Side-chain edits in a minibinder designed against a Pseudoalteromonas protein

The target is the dephospho-CoA kinase/protein folding accessory domain-containing protein from Pseudoalteromonas, possibly a single domain of it.

Target sequence: MTKLTSNIAEYNPRWSEMYEFEKTRLTGILANDIKEIHHIGSTSIVGLAAKPEIDILIVISATNTNKDFTSKLVQLGYRRGNDLSKGHQFYKKDVNDVRTHKIHICIDGHSKVKKLIGFRNYLRANKKVREEYQALKYKLEMENQHGISEYLSKKGPFIQHVIQSAL

Starting minibinder: QTLEEEFDELYEEFLKALKVLREFRKERDERRRRRGSDDDTEEDEKELERLSKAENKAYDKMAAIFFKLDRQ

In silico complex, binder last:
Amino acid sequence: MTKLTSNIAEYNPRWSEMYEFEKTRLTGILANDIKEIHHIGSTSIVGLAAKPEIDILIVISATNTNKDFTSKLVQLGYRRGNDLSKGHQFYKKDVNDVRTHKIHICIDGHSKVKKLIGFRNYLRANKKVREEYQALKYKLEMENQHGISEYLSKKGPFIQHVIQSAL
Amino acid sequence: QTLEEEFDELYEEFLKALKVLREFRKERDERRRRRGSDDDTEEDEKELERLSKAENKAYDKMAAIFFKLDRQ
Repeated sequence: MTKLTSNIAEYNPRWSEMYEFEKTRLTGILANDIKEIHHIGSTSIVGLAAKPEIDILIVISATNTNKDFTSKLVQLGYRRGNDLSKGHQFYKKDVNDVRTHKIHICIDGHSKVKKLIGFRNYLRANKKVREEYQALKYKLEMENQHGISEYLSKKGPFIQHVIQSAL
Repeated sequence: QTLEEEFDELYEEFLKALKVLREFRKERDERRRRRGSDDDTEEDEKELERLSKAENKAYDKMAAIFFKLDRQ
């Protein structure tokens, strides 16, 4: 039977190392366009089991809202996805047909910047909440009948609650 | 050969390529400072391109196995 989502892996301390390698590569091609670059999402949280994808947030100047980074990012194997909102670009990297990295590029002041960083920081600091999130993810993976969209929608309320607590 | 052994070999190959690129960049930066110019010579541009492509190739090979291992 085909898996409905990627496996959830136990926390791997090399996820931070893989992020740092990718940060160096991104900084080399985007240079002065980057105001901030962050490891985000579950793989940025020590001790948290996660689907092994490196999520990256890049913050750029608000004056560059319409700047397209596709030609530079393709050099590292990224392709542009659908923008998630005004001022919030999304890029994806697959290696041998496996999703390995996702990049969010947000203009400075975009509401997702504080939400993404706040989510990470809150779970880094709150072991009980981190453990609750991990248990929820395993439960939802085991119970998932309809694939990734069902999994994501059922995680949403918990994620929203954490973001509200962090902000 | 196990996937873990393959990863270890590719990781070391990547680290070697990265080290060579970083050392070349340091030497190139010193040459630019001595010349008083931010421009690279044609020779440095060609070598930087070669080393950067080698580093990218080694990185992608290592990363492919890394994320495959994580999904076992």

All structures and binding effects described here are computed in silico rather than measured.

Step 1 introduces p.Ser52Leu in the binder's second helix, and computed binding goes up. Serine has no steady contact with the target, whereas leucine packs against target Gln75. The longer, nonpolar side chain probably bridges a gap that serine cannot span. The edited design becomes the parent sequence, the basis for further edits and comparisons.

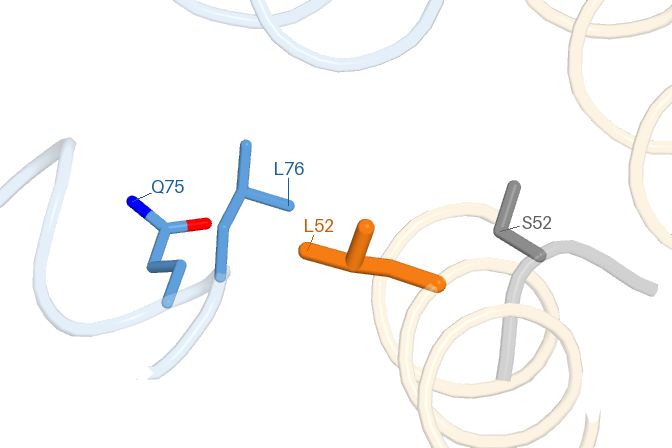
The p.Ser52Leu edit near target Gln75 and Leu76, with the old side chain in gray, the new one in orange and target residues in blue. Throughout, dashed lines are the polar contacts of just the one model drawn; the text goes by what most predictions agree on, which may be fewer bonds.

In step 2, p.Leu52Gly ranks worse than the parent sequence. Glycine has no side chain to reach target Gln75, and that contact disappears. Together with the serine result, this suggests that the position needs some bulk. Leu52 stays.

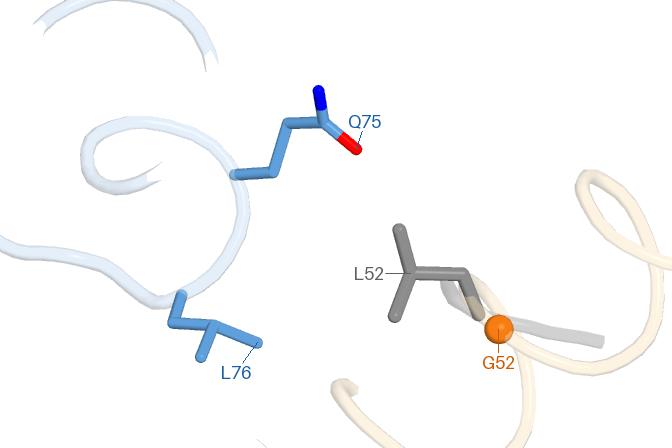
The p.Leu52Gly edit beside target Gln75 and Leu76.

With p.Ala63Val, also in the second helix, the step 3 design is predicted to bind much more tightly. Alanine only grazes target Met18, while valine packs against Val95 and Thr100 on the target's strands. Its two extra methyl groups plausibly fill a small hollow there. Nearby, binder Asp60 gains packing on target Val95, binder Tyr59 trades target Met18 for Phe21, and binder Tyr59 and Phe67 both leave target His101. Val63 is carried forward.

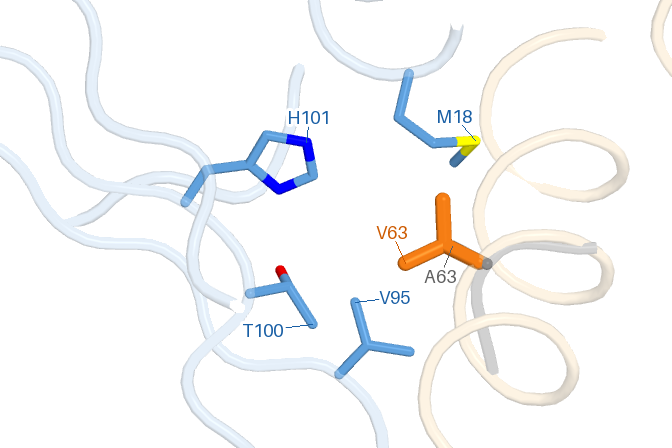
The p.Ala63Val edit among target Met18, Val95, Thr100 and His101.

Step 4 places p.Arg25Trp in the first helix and scores above the parent sequence. The binder's arginine rests on target Gly28 alone, and tryptophan adds packing on the target's own Arg25, although binder Tyr59 loses target Phe21. A broad, flat ring likely suits the backbone exposed at a glycine, and the edit also removes a positive charge near a target arginine. Trp25 joins the parent sequence.

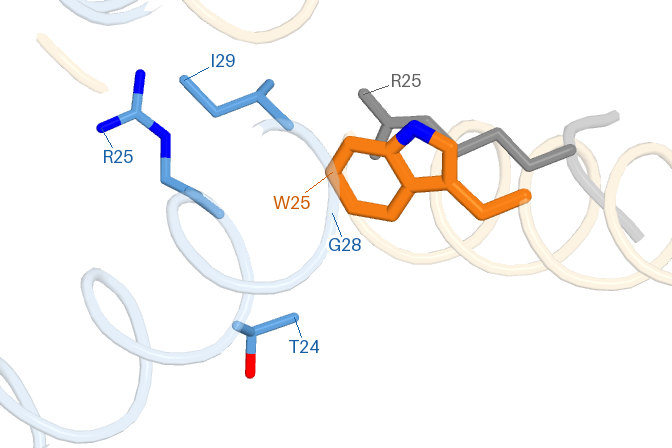
The p.Arg25Trp edit facing target Thr24, Arg25, Gly28 and Ile29.

Computed binding is essentially unchanged by p.Phe7His in step 5. Near the start of the first helix, phenylalanine packs on target Arg14, which histidine hardly reaches. Elsewhere, binder Trp25 gains target Thr24 and binder Phe67 gains target Ile54, while binder Val63 loses target Val95. These shifts may offset one another, or the Arg14 contact may matter little. Phe7 is retained.

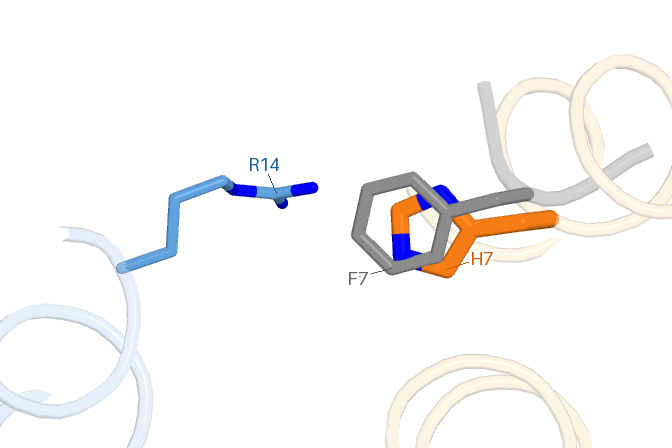
The p.Phe7His edit next to target Arg14.

Step 6 makes p.Ala64Gly in the second helix, and the design ranks about level with the parent sequence. Both residues lie at the very edge of contact with target Val95 and Asn96, so the alanine methyl group appears to add little to the interface. The edit is not adopted.

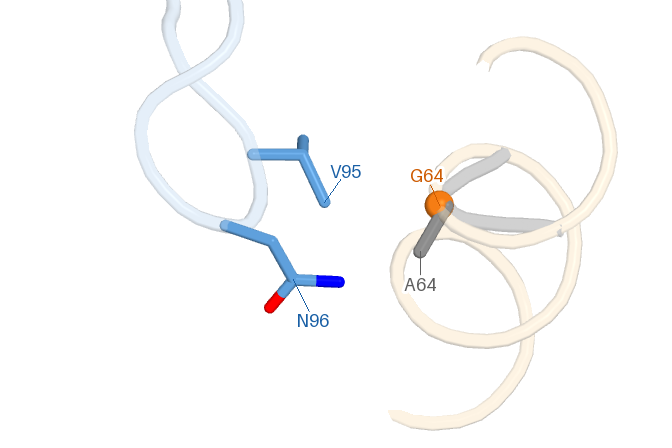
The p.Ala64Gly edit near target Val95 and Asn96.

For p.Leu18Thr + p.Tyr59Leu in step 7, computed binding goes down sharply. In the first helix, Leu18 lightly brushes target Phe21, Thr24 and Arg25, and threonine makes no lasting contact. In the second, Tyr59 hydrogen-bonds to target Glu22 and packs on both Glu22 and Arg25; leucine, with no hydroxyl, keeps only the Arg25 packing. Binder Trp25 also slips off target Arg25. The lost hydrogen bond is a plausible cause, but the effects of the two edits cannot be separated. Neither is kept.

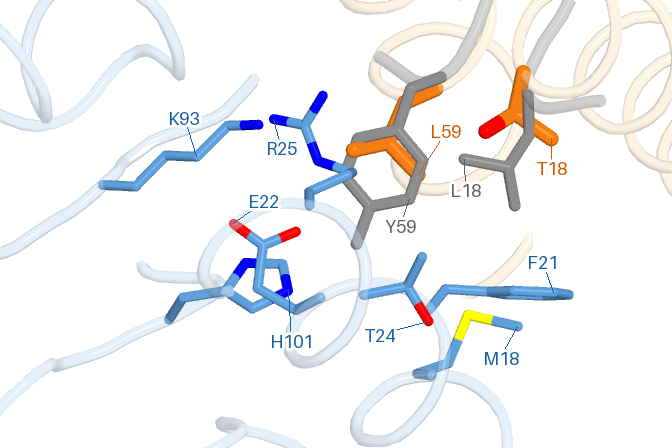
The p.Leu18Thr + p.Tyr59Leu edits with target Met18, Phe21, Glu22, Thr24, Arg25, Lys93 and His101.

Step 8 repeats p.Leu52Gly, now with Val63 and Trp25 in place, and it scores far below the parent sequence. Here leucine packs on target Ile29 as well as Gln75, and glycine reaches neither. Binder Trp25 also loses target Arg25, and binder Arg22 loses target Thr24. The penalty exceeds that of step 2, perhaps because leucine now holds more of the target and supports the packing around it. Leu52 again remains.

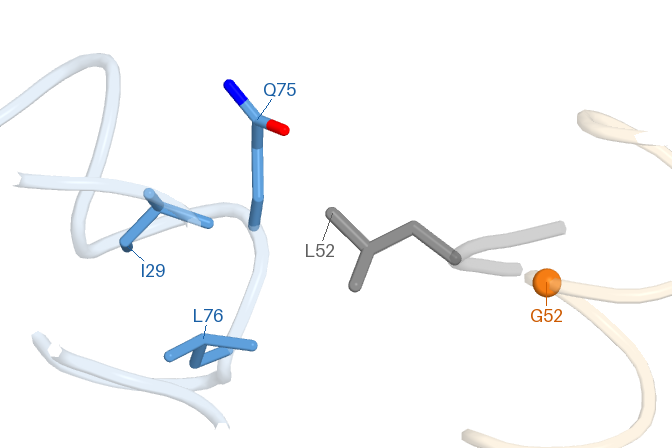
The p.Leu52Gly edit with target Ile29, Gln75 and Leu76.

The step 9 design, p.Asn56Val + p.Phe67Ile, is predicted to bind more weakly. Both positions are in the second helix. Asn56 hydrogen-bonds to target Arg25 and to the backbone of target Gln75, and valine exchanges these bonds for packing on target Leu76. Isoleucine at position 67 keeps target Thr100 but contacts Val98 instead of Pro52. Either edit could be responsible, and both bring in beta-branched residues, which generally suit helices less well. The parent sequence stands.

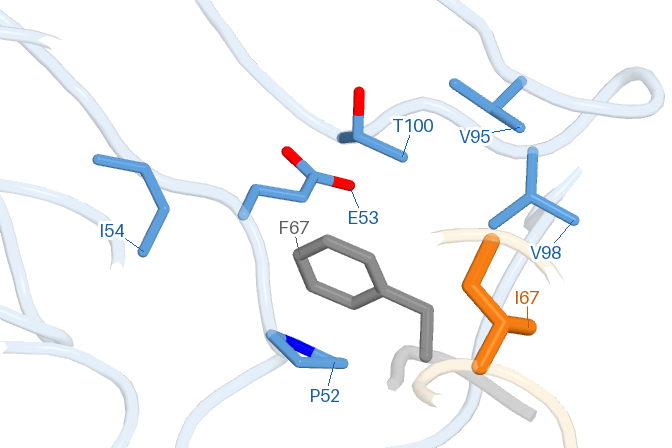
The p.Phe67Ile edit near target Pro52, Glu53, Ile54, Val95, Val98 and Thr100.

In step 10, p.Trp25Tyr ranks far worse. Tyrosine still covers target Gly28 but no longer packs on target Arg25. Binder Leu52 also loses target Gln75, while binder Asn56 gains target Leu76. Like the original arginine, tyrosine holds only Gly28, which suggests that the larger double ring matters more than aromatic character alone. Trp25 is preserved.

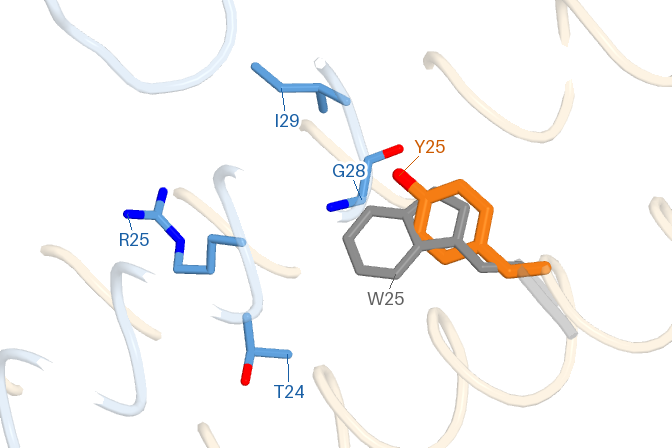
The p.Trp25Tyr edit opposite target Thr24, Arg25, Gly28 and Ile29.

Step 11 applies p.Glu55Met to the second helix, and computed binding goes down steeply. Glutamate both packs on target Arg25 and forms a salt bridge with it, whereas uncharged methionine can only pack. The charge pairing is therefore the likely loss. Contacts also shift along the first helix, where binder Tyr11, Leu15 and Arg22 lose packing on target Glu17, Phe21 and Thr24, respectively. New packing by binder Leu18, Tyr59 and Met62 does not appear to compensate, and Glu55 stays.

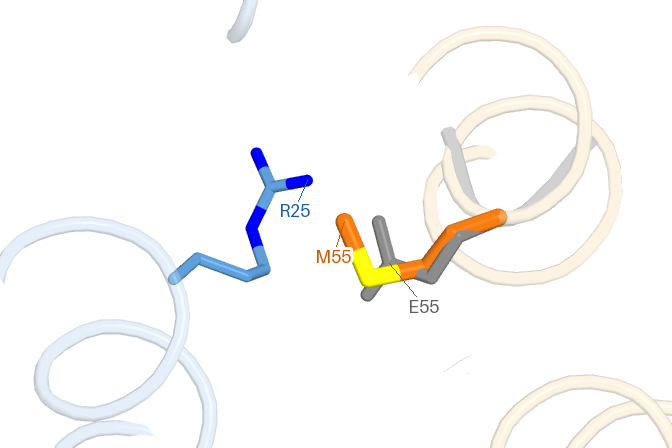
The p.Glu55Met edit beside target Arg25.

With p.Phe67Met, step 12 scores about the same as the parent sequence. Methionine packs on target Pro52 and Thr100 just as phenylalanine does, while binder Tyr59 gains target His101 and binder Val63 loses target Val95. A flexible nonpolar chain can apparently stand in for the ring here. It offers no advantage, so Phe67 remains.

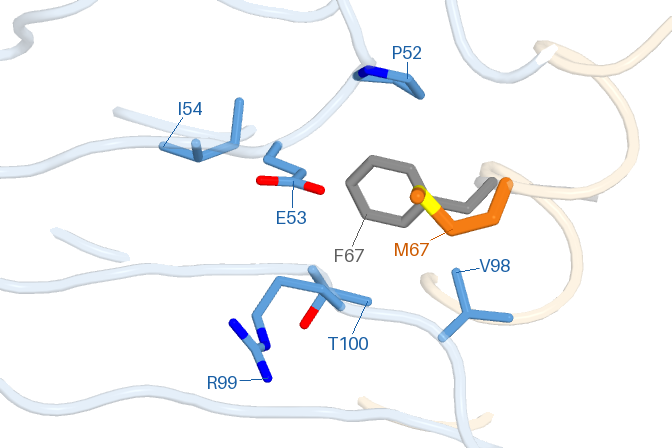
The p.Phe67Met edit with target Pro52, Glu53, Ile54, Val98, Arg99 and Thr100.

Step 13, p.Phe7Val, ranks worse. Valine makes only marginal contact with target Arg14, although binder Tyr59 and Met62 gain target Phe21 and binder Phe67 gains target Ile54. Histidine gave up the same Arg14 packing without a penalty, so the contacts do not explain the difference. A ring may simply fit this helical position better than a short, branched side chain. The edit is dropped.

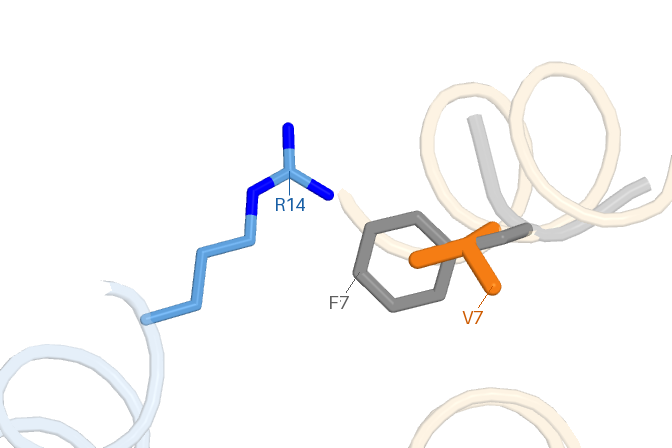
The p.Phe7Val edit near target Arg14.

In step 14, p.Asn56Gln + p.Tyr59Trp is predicted to bind far more weakly. The model cannot place this binder on the target with confidence, so the new contacts are unknown. The original residues hydrogen-bond to target Glu22, Arg25 and the Gln75 backbone. Enlarging both, one helical turn apart, may crowd this polar patch, and tryptophan lacks the tyrosine hydroxyl. Neither edit can be blamed individually, and both are discarded.

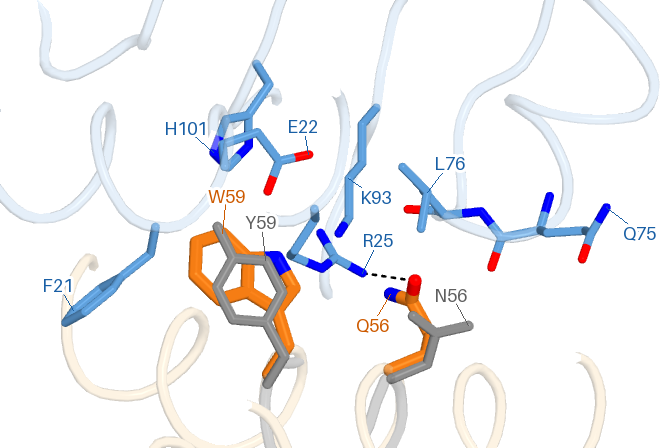
The p.Asn56Gln + p.Tyr59Trp edits with target Phe21, Glu22, Arg25, Gln75, Leu76, Lys93 and His101.

Computed binding goes down with p.Phe66Ala in step 15. Late in the second helix, phenylalanine packs against target Arg14, Trp15 and Met18, while alanine only skims Arg14. Binder Tyr59 and Val63 pick up target Met18, and Val63 leaves target Val95. This rearrangement seems unable to replace the surface covered by the ring, and Phe66 is retained.

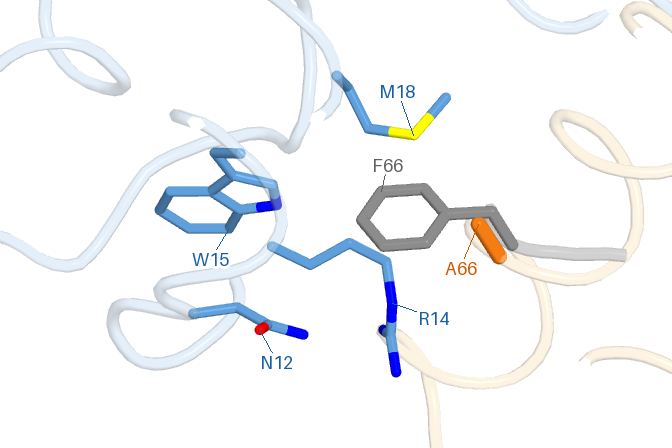
The p.Phe66Ala edit among target Asn12, Arg14, Trp15 and Met18.

Step 16 combines p.Phe14Met + p.Arg22Phe in the first helix and scores above the parent sequence. Methionine maintains the packing on target Phe21, while the new phenylalanine touches target Thr24 less than arginine did. Binder Tyr59 gains packing on target Phe21 and a hydrogen bond to the target Glu22 backbone, and binder Phe7 leaves target Arg14. The benefit may thus be indirect, through better seating of Tyr59, but it cannot be assigned to either edit. Both enter the parent sequence.

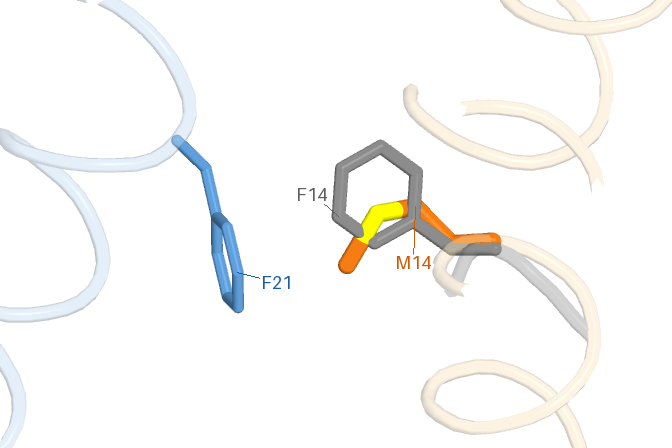
The p.Phe14Met edit against target Phe21.

In step 17, p.Met14His ranks worse. Histidine still packs on target Phe21, but binder Tyr59 loses its bond to the target Glu22 backbone, even as binder Phe7 regains target Arg14 and binder Met62 gains target Phe21. A polar ring is probably a poorer partner for Phe21 than a nonpolar side chain. Met14 is kept.

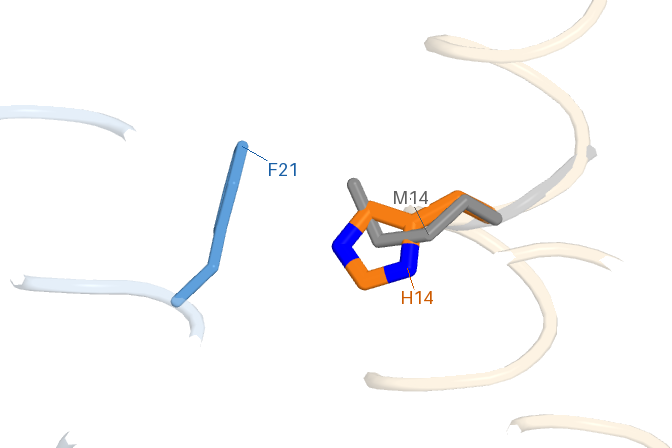
The p.Met14His edit against target Phe21.

The best design overall is that of step 16, carrying p.Phe14Met + p.Arg22Phe + p.Arg25Trp + p.Ser52Leu + p.Ala63Val. It ranks far better than the starting design, and its interface is predicted with confidence.

Final sequence: QTLEEEFDELYEEMLKALKVLFEFWKERDERRRRRGSDDDTEEDEKELERLLKAENKAYDKMVAIFFKLDRQ

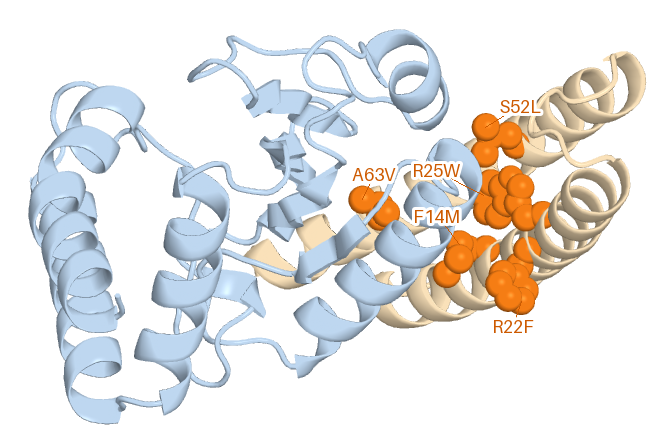
The whole final complex, with the target in pale blue, the binder in pale orange and side chains that differ from the start as orange spheres.

For this target, the predictions favor nonpolar packing on either side of a polar center. On one side, binder Val63 fits against target Met18, Val95 and Thr100, Phe66 covers target Arg14, Trp15 and Met18, and position 67 accepts phenylalanine or methionine against target Pro52 and Thr100. On the other, binder Trp25 spans target Arg25, Gly28 and Ile29, and Leu52 reaches target Gln75 and Leu76. Binder Tyr11, Met14 and Leu15 pack around target Phe21, with methionine preferred to histidine at position 14.

In the center, the predictions favor a negative charge at binder position 55 to pair with target Arg25. They also support keeping binder Asn56 and Tyr59 for their hydrogen bonds to target Arg25, Gln75 and Glu22, although these two were changed only in paired edits. Binder Asp60 pairs with target Lys93, and binder Asp70 hydrogen-bonds to target Asn12 and Trp15, but neither was varied. The binder changes that the predictions disfavor are small residues at positions 52, 63 and 66, tyrosine at 25, valine at 7, methionine in place of the charge at 55, and enlarging 56 and 59 together.